The target is the bacterial flavoprotein WrbA.

Target sequence: MKRLLIVYHTQSGHTGQLADAVKAGADTADGVTVRCLKAFDAGVDDLAQCDALLLGTPENFGYMSGALKDFFDRTYYPLEGQLTGLPFALFISAGNDGTNAVREIRRIATGYGWREVSEPHIARGDVQPADIEACHALGAAMAEGLAMGIF

Starting nanobody (the binder, numbered sequentially along the chain): EVQLQASGGGLVQAGGSLRLSCAASGRTYIIAYTAWFRQAPGKEREFVTAIRWRDGSTSYTDSVKGRFTISRDNAKNTVYLEMNSLKPEDTAVYYCATSILLLAGLEEDDDRYNYWGQGTQVTVSS

Co-folded model of the target and the binder:
């Protein structure tokens, strides 16, 4: 059975709301096991076992959260060369931008050889119903794509 | 789990107009893009146009720019193709297709589309 891993960090709760929506969307697909972990709770074994990845973070000081960076710092070298082609997508909470967090995560993803398969969702300001809908759709699309074997 | 119904084809004189419809049903909330492709007899299937569901942004192959318009009715989960100033070379079976994935820069690649409708015939007489 295919495994979708969601890894996220939340400080104010905004990213947590997005992660809940992503998980709810992903749970609508059959034939996929969904695992959702905070970044500090996720590790090498979780990443090594997944078939697709969703990453969530606030943009703090124009960058990803320290917790998500810590996840990368702990998992990159142990799995270097082993995750080429892993499909991934992003969800971001931000004040008014979020694009630099996306850019910097993409740089790290290139190092792993991951493949970005959906546009990031960036929620700016307070989380709105449209952000919840977008993240639900993102989770569902990732899980459906994984179940169908299109990535 | 997405089903597409293409309709609106027919016979029209050169210079005329047609409107094609692509109605989506099922898990339509996972759709990211809808595109139209066409295939003339003896030719490979070719990209015509695509629309992104999130923001309505569009792309077109060069031969149809200014003549064809793609649009989406969010409430009906239906995408339309308005075809104006039709030419005999537009004669083809037109297919709508959807993708659940990011396509930026890959909209023309039919391998990227996950669900396909049945074709609808467009015939333009000279």
């Amino acid at each position: 059975m295919k495994r979708l891993l969601i890894v996220y960090h939340t400080q104010s709760g905004h990213t947590g709301q997005l992660a809940d929506a992503v998980k709810a969307g992903a749970d609508t697909a059959d034939g996929v096991t969904v695992r959702c972990l905070k970044a500090f709770d996720a590790g090498v074994d979780d990443l090594a076992q997944c078939d697709a990845l969703l990453l969530g973070t606030p943009e703090n000081f124009g960058y990803m959260s320290g917790a998500l960076k810590d996840f990368f710092d702990r998992t990159y070298y142990p799995l270097e060369g082993q995750l080429t082609g892993l499909p991934f997508a992003l969800f971001i909470s931000a004040g008014n931008d979020g694009t630099n967090a996306v850019r910097e995560i993409r740089r790290i993803a290139t190092g792993y050889g991951w493949r970005e398969v959906s546009e990031p969702h960036i929620a700016r300001g307070d989380v709105q119903p449209a952000d919840i809908e977008a993240c639900h759709a993102l989770g569902a699309a990732m899980a459906e794509g994984l179940a169908m074997g299109i990535f | 789990e997405v089903q597409l119904q293409a309709s609106g084809g027919g016979l029209v004189q050169a210079g005329g107009s047609l409107r094609l419809s692509c109605a989506a049903s099922g898990r339509t909330y996972i759709i990211a893009y809808t595109a139209w492709f066409r295939q003339a007899p003896g030719k490979e299937r070719e990209f015509v146009t695509a629309i992104r569901w999130r923001d309505g942004s569009t792309s077109y192959t060069d031969s149809v720019k200014g003549r064809f318009t793609i649009s989406r009715d969010n409430a009906k989960n239906t995408v339309y193709l308005e075809m104006n100033s039709l030419k005999p070379e537009d004669t083809a079976v037109y297919y709508c297709a959807t993708s659940i994935l990011l396509l930026a820069g890959l909209e023309e690649d039919d391998d990227r589309y996950n669900y396909w409708g049945q074709g609808t015939q467009v015939t333009v007489s000279s």

All structures and binding effects here are computed estimates that only experiments could confirm.

## Variant 1: position 52

What happens when the binder's Arg52, in CDR2, is mutated to Lys?

Prediction: Binding is expected to weaken. Arg52 forms a salt bridge with target Glu119. Lysine keeps the positive charge with a shorter reach, but the complex can no longer be modelled reliably, leaving the cause unclear.

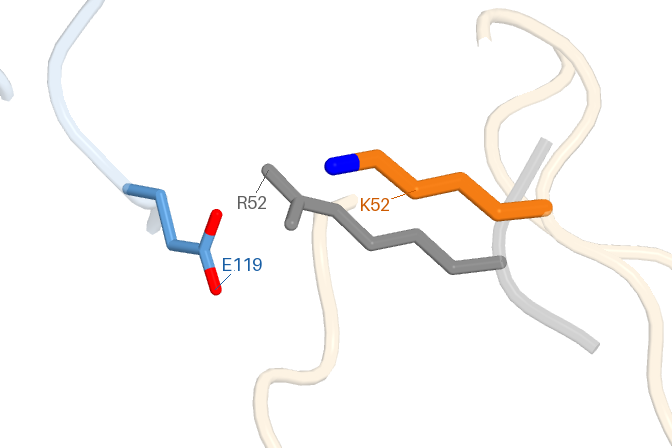
Arg52 to Lys beside Glu119, with the old side chain in gray, the new one in orange and target residues in blue. Only one of the repeated predictions is pictured each time, with dashes for its possible hydrogen bonds; some don't hold up in repeat predictions, and the text doesn't count them.

## Variant 2: positions 29 and 102

How does the starting design respond to Tyr29 to Leu in CDR1 with Leu102 to Glu in CDR3?

Prediction: Predicted binding is much weaker. Tyr29 hydrogen-bonds to target Thr28 and rests against His136 and Ala140, while Leu102 grazes target Val117 and Glu119. The variant has no dependable binding geometry. Losing the ring or bringing an acid near Glu119 could each be responsible.

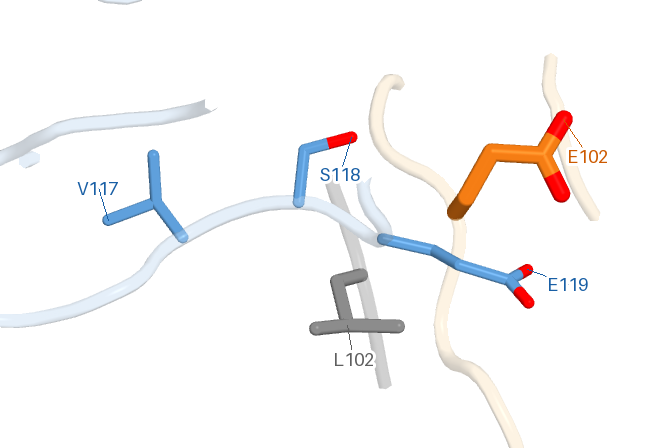
Leu102 to Glu near target Val117, Ser118 and Glu119.

## Variant 3: positions 29 and 103

What about Tyr29 to Phe together with Leu103 to Pro in CDR3?

Prediction: The pair is expected to enhance affinity. Phe29 gives up the hydrogen bond to target Thr28 but keeps its ring against His136 and Ala140. Pro103 meets target Val117, where leucine made no lasting contact, and binder Arg52 and Ala104 now lean on Glu119. Proline may steady the loop, though either mutation could supply the gain. Both are kept in the best design so far.

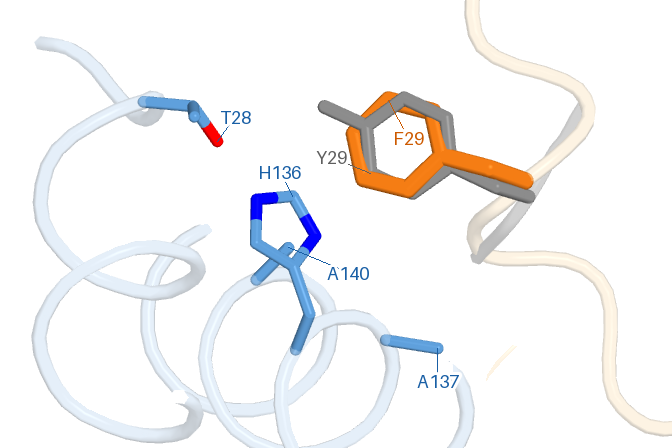
Tyr29 to Phe among target Thr28, His136, Ala137 and Ala140.

## Variant 4: positions 54 and 103

What follows from Arg54 to Tyr in CDR2 and Pro103 to Glu?

Prediction: This is expected to be a far weaker binder. Arg54 skims target Glu119, Pro120 and His121, whereas tyrosine finds no stable partner. Glu103 trades proline's packing on target Val117 for a glancing approach to Val117 and Glu116, and binder Ile100 leaves Ala141. Both mutations make the binder more negative near target glutamates, which may be unfavorable.

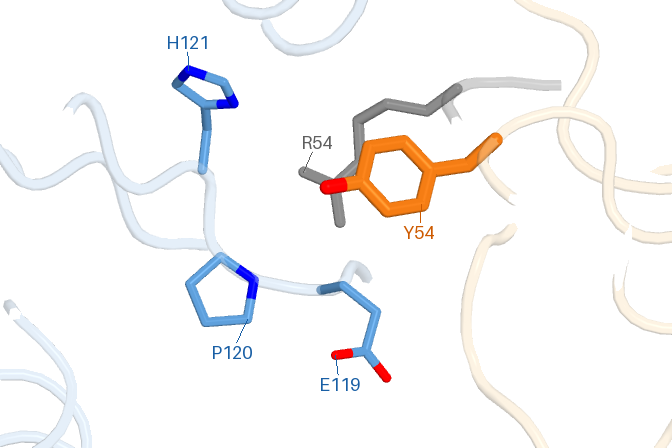
Arg54 to Tyr near target Glu119, Pro120 and His121.

## Variant 5: positions 27 and 30

How do Arg27 to Tyr and Ile30 to His, both in CDR1, affect binding?

Prediction: They are predicted to weaken binding sharply. Arg27 hydrogen-bonds to target Thr28 and forms a salt bridge with Glu144, while Ile30 sits against Ala140 and Glu144. Tyrosine lacks the charge and histidine is more polar than isoleucine, but with no reliable model of the complex, their effects cannot be separated.

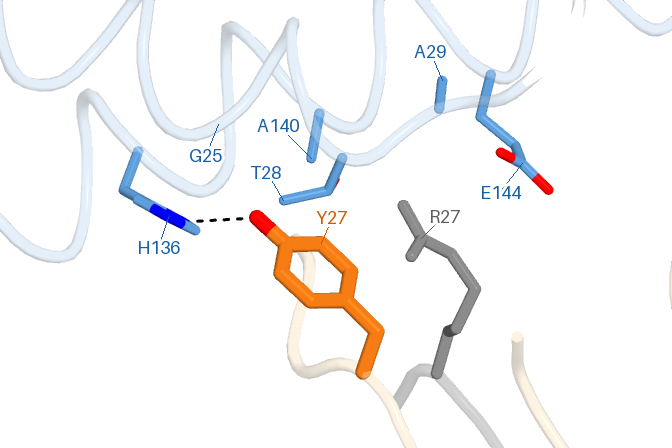
Arg27 to Tyr near target Thr28, Ala140 and Glu144.

## Variant 6: positions 29 and 54

What is the effect of Phe29 to Tyr with Arg54 to Ser?

Prediction: The combination is expected to reduce affinity greatly. Tyr29 regains its hydrogen bond to target Thr28 and keeps the ring contacts. Ser54 loses arginine's faint contacts, and binder Arg52 stops packing against Glu119. The extra hydrogen bond apparently does not offset the other changes.

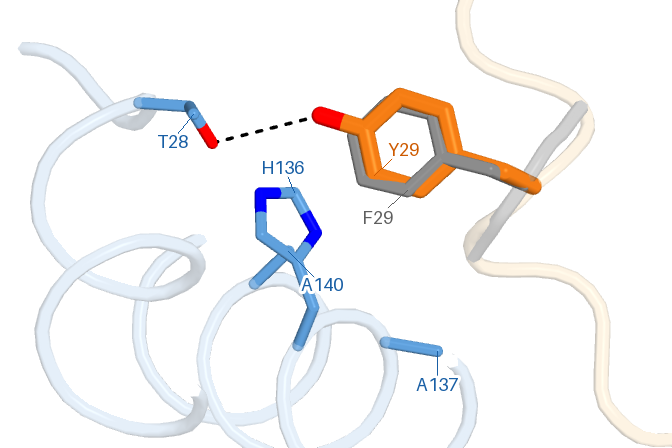
Phe29 to Tyr among target Thr28, His136, Ala137 and Ala140.

## Variant 7: positions 103 and 115

What do Pro103 to Lys and Tyr115 to Met do in CDR3?

Prediction: Predicted binding is far weaker, and the binder's placement becomes uncertain. Pro103 lies against target Val117, while Tyr115 hydrogen-bonds to target Glu144 and contacts Met148. Methionine cannot donate that hydrogen bond, and lysine is flexible and charged where proline is rigid and nonpolar. Either could matter.

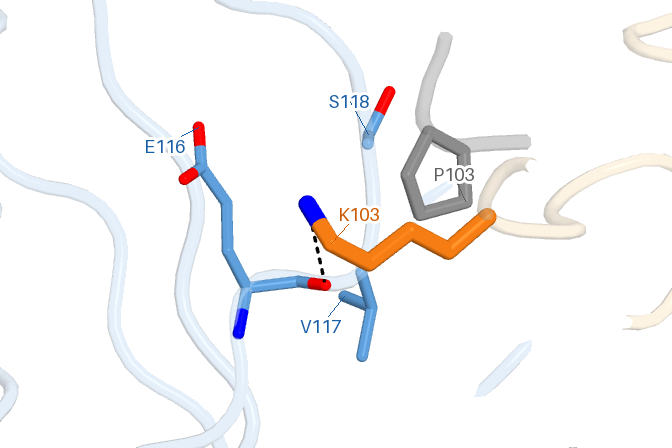
Pro103 to Lys beside target Glu116, Val117 and Ser118.

## Variant 8: positions 52 and 111

How does Arg52 to Lys fare alongside Asp111 to Ser in CDR3?

Prediction: This variant is expected to be a stronger binder. Lys52 keeps the salt bridge to target Glu119, though not arginine's packing, and binder Arg54 gains packing and a salt bridge with Glu133. Neither Asp111 nor Ser111 holds a target contact, but removing an acid may suit this glutamate-rich surface. Lys52 alone lowered predicted affinity in the starting design, so its effect seems to depend on context. Both mutations carry forward.

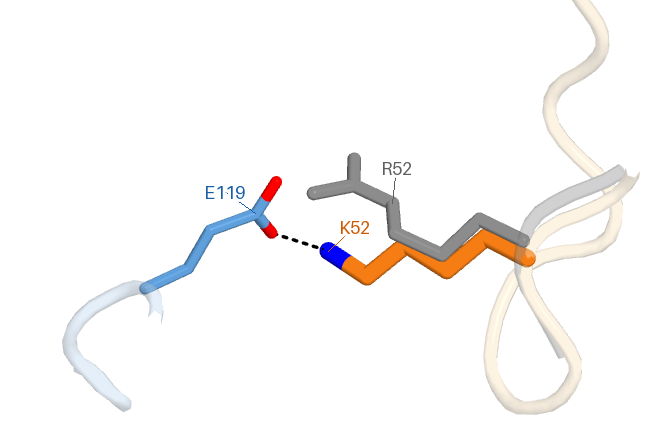
Arg52 to Lys beside target Glu119.

## Variant 9: positions 27 and 114

What results from Arg27 to Ser with Asn114 to Glu in CDR3?

Prediction: A large drop in affinity is predicted. Ser27 loses arginine's links to target Thr28 and Glu144, and binder Glu1 loses its backbone hydrogen bond to Glu144. Glu114 settles against target Ile150, which asparagine only brushed, and binder Ile30 and Arg54 each gain a contact, apparently without making up the loss.

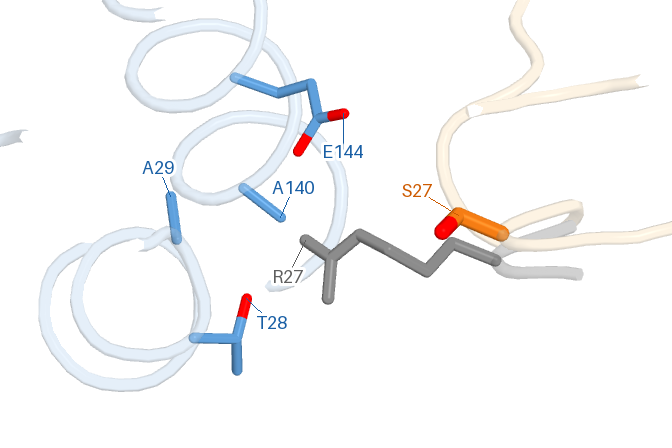
Arg27 to Ser near target Thr28, Ala29, Ala140 and Glu144.

## Variant 10: position 29

What does Phe29 to Tyr do on its own?

Prediction: It is predicted to weaken binding. The ring stays against target His136 and Ala140 and the hydroxyl bonds to Thr28, but binder Arg54 lets go of Glu133. The hydroxyl may shift the binder slightly, or gain less from Thr28 than it loses by leaving water.

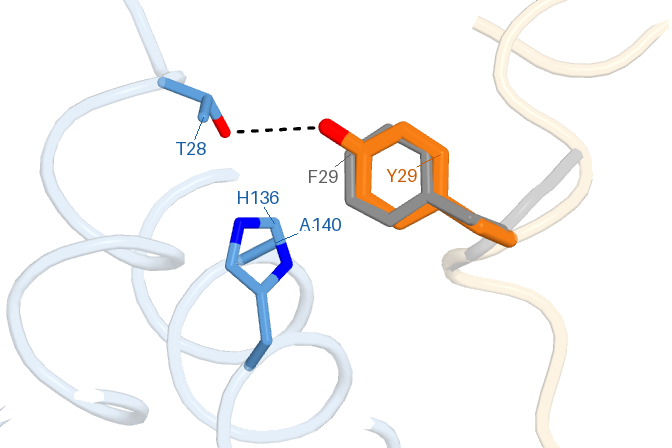
Phe29 to Tyr beside target Thr28, His136 and Ala140.

## Variant 11: position 27

And Arg27 to Ser by itself?

Prediction: Predicted binding is weaker. Short, neutral serine keeps none of arginine's contacts with target Thr28 and Glu144, and binder Arg54 no longer packs against Glu133. This single mutation suggests that arginine's reach and charge are useful here.

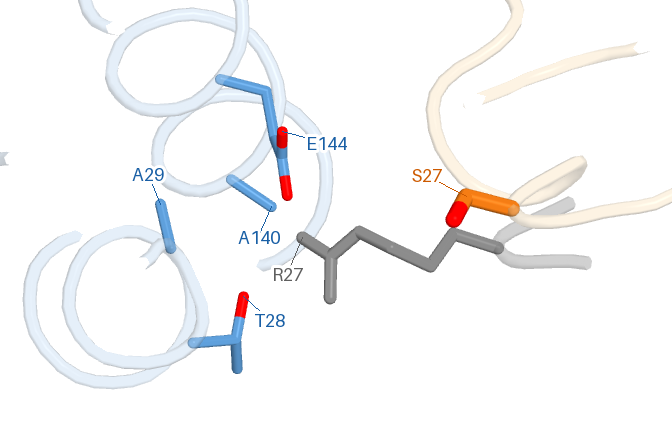
Arg27 to Ser near target Thr28, Ala29, Ala140 and Glu144.

## Variant 12: positions 54 and 104

How does the best design so far respond to Arg54 to Ser with Ala104 to Leu in CDR3?

Prediction: The pair is expected to reduce affinity. Ser54 gives up contacts with target Glu133 and Ala134. Leu104 spreads across target Glu116 through Glu119, where alanine met only Glu119, but binder Tyr33 loses its hydrogen bond to Glu119 and Pro103 leaves Val117. Leucine may crowd its neighbors, though losing arginine could also explain the result.

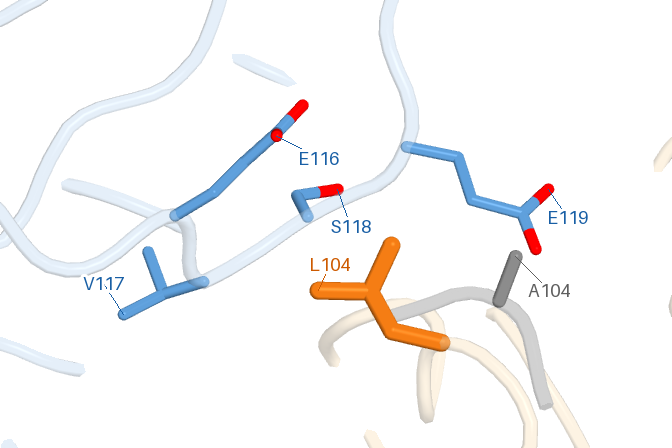
Ala104 to Leu along target Glu116, Val117, Ser118 and Glu119.

## Variant 13: position 101

What happens with Leu101 to Phe in CDR3?

Prediction: This is expected to be a much weaker binder. Leu101 nestles among the target's nonpolar Val117, Ala141, Met142 and Phe151. Phenylalanine is also hydrophobic, but yields no trustworthy model of the complex, suggesting that its larger, flat ring does not fit.

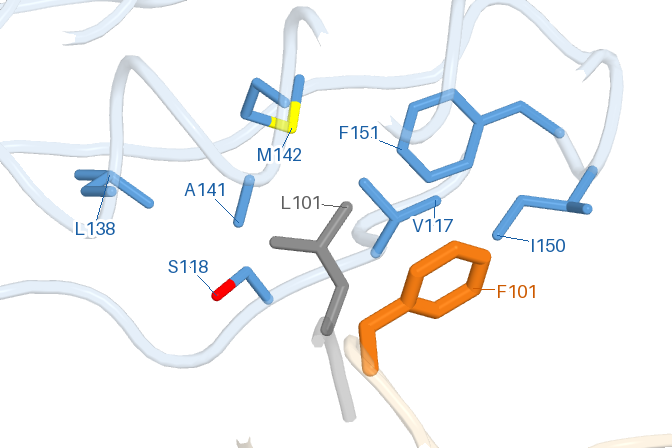
Leu101 to Phe amid target Val117, Ala141, Met142 and Phe151.

## Variant 14: position 104

What is the effect of Ala104 to Asn?

Prediction: The mutation is predicted to weaken binding. Asparagine touches target Glu119 just as alanine does, while binder Arg54 loses its packing on Glu133. The contacts explain little, but this and the leucine variant are consistent with a preference for a small side chain.

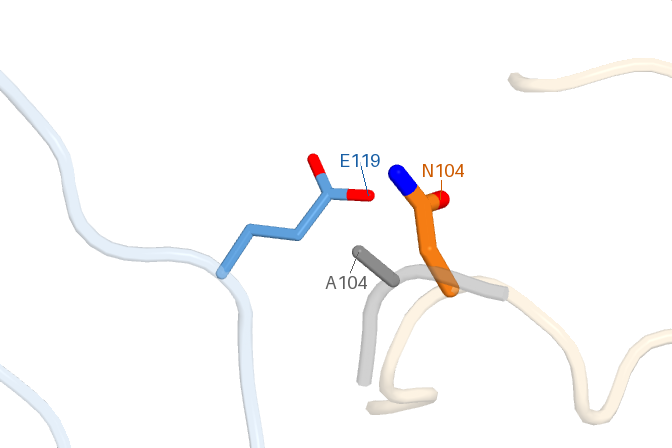
Ala104 to Asn beside target Glu119.

## Variant 15: position 99

What does Ser99 to Ala do in CDR3?

Prediction: Predicted binding is stronger, and the mutation is kept. Neither side chain stays in contact with the target. Binder Arg54 even loses its salt bridge to Glu133, and Glu1 approaches the like-charged target Glu144. The contacts do not explain the gain, which might come from the loop's own shape.

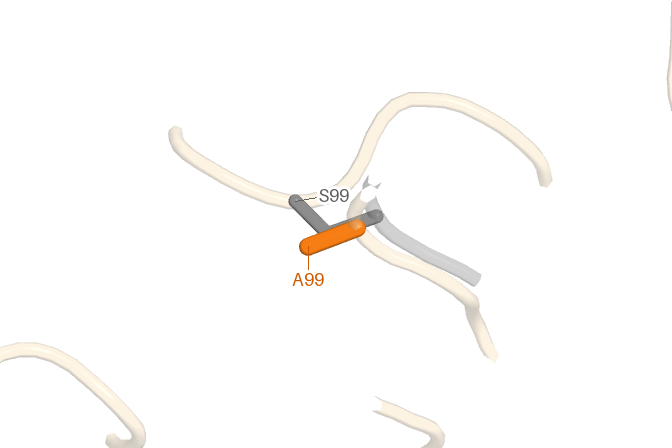
Ser99 to Ala, with no target residue close enough to be drawn.

## What the predictions favor

Variant 15 is the best design overall, combining Tyr29 to Phe, Arg52 to Lys, Ser99 to Ala, Leu103 to Pro and Asp111 to Ser. Its interface is modelled with confidence, and it is expected to bind much more strongly than the starting design.

Final sequence: EVQLQASGGGLVQAGGSLRLSCAASGRTFIIAYTAWFRQAPGKEREFVTAIKWRDGSTSYTDSVKGRFTISRDNAKNTVYLEMNSLKPEDTAVYYCATAILLPAGLEEDDSRYNYWGQGTQVTVSS

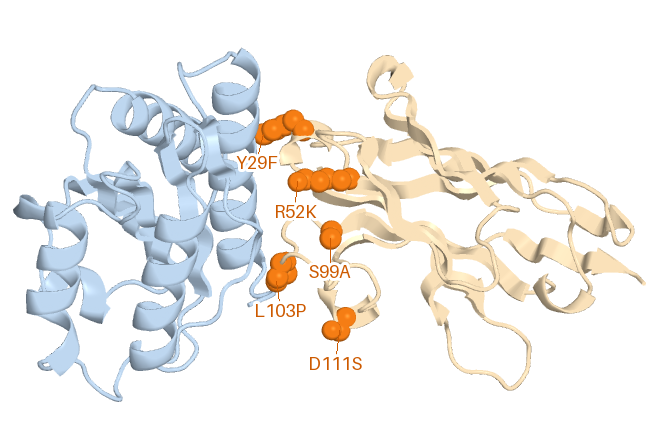
The final complex, with the target in pale blue, the binder in pale orange and side chains that differ from the start as orange spheres.

The predictions favor a close nonpolar fit flanked by partners for the target's glutamates. In CDR3, Leu101 fills the hydrophobic site around target Val117, Met142 and Phe151, with Ile100 against Ile150 and the backbone of Leu102 hydrogen-bonded to Val117 and Glu119. Small Ala104 and Ala99 are preferred, and Pro103 appears to suit Val117. In CDR1, phenylalanine is favored over tyrosine at position 29, against target His136 and Ala140, with Ile30 alongside.

Target Glu144 is met by the binder's positive Arg27 and the hydroxyl of Tyr115, and Glu119 by Lys52 and Tyr33. Arg54 is worth retaining, although its salt bridge appears dispensable and it was never replaced alone.

The predictions argue against extra bulk at positions 101 and 104 and against removing Arg27. New acids in CDR3 also look risky, though each came with another mutation.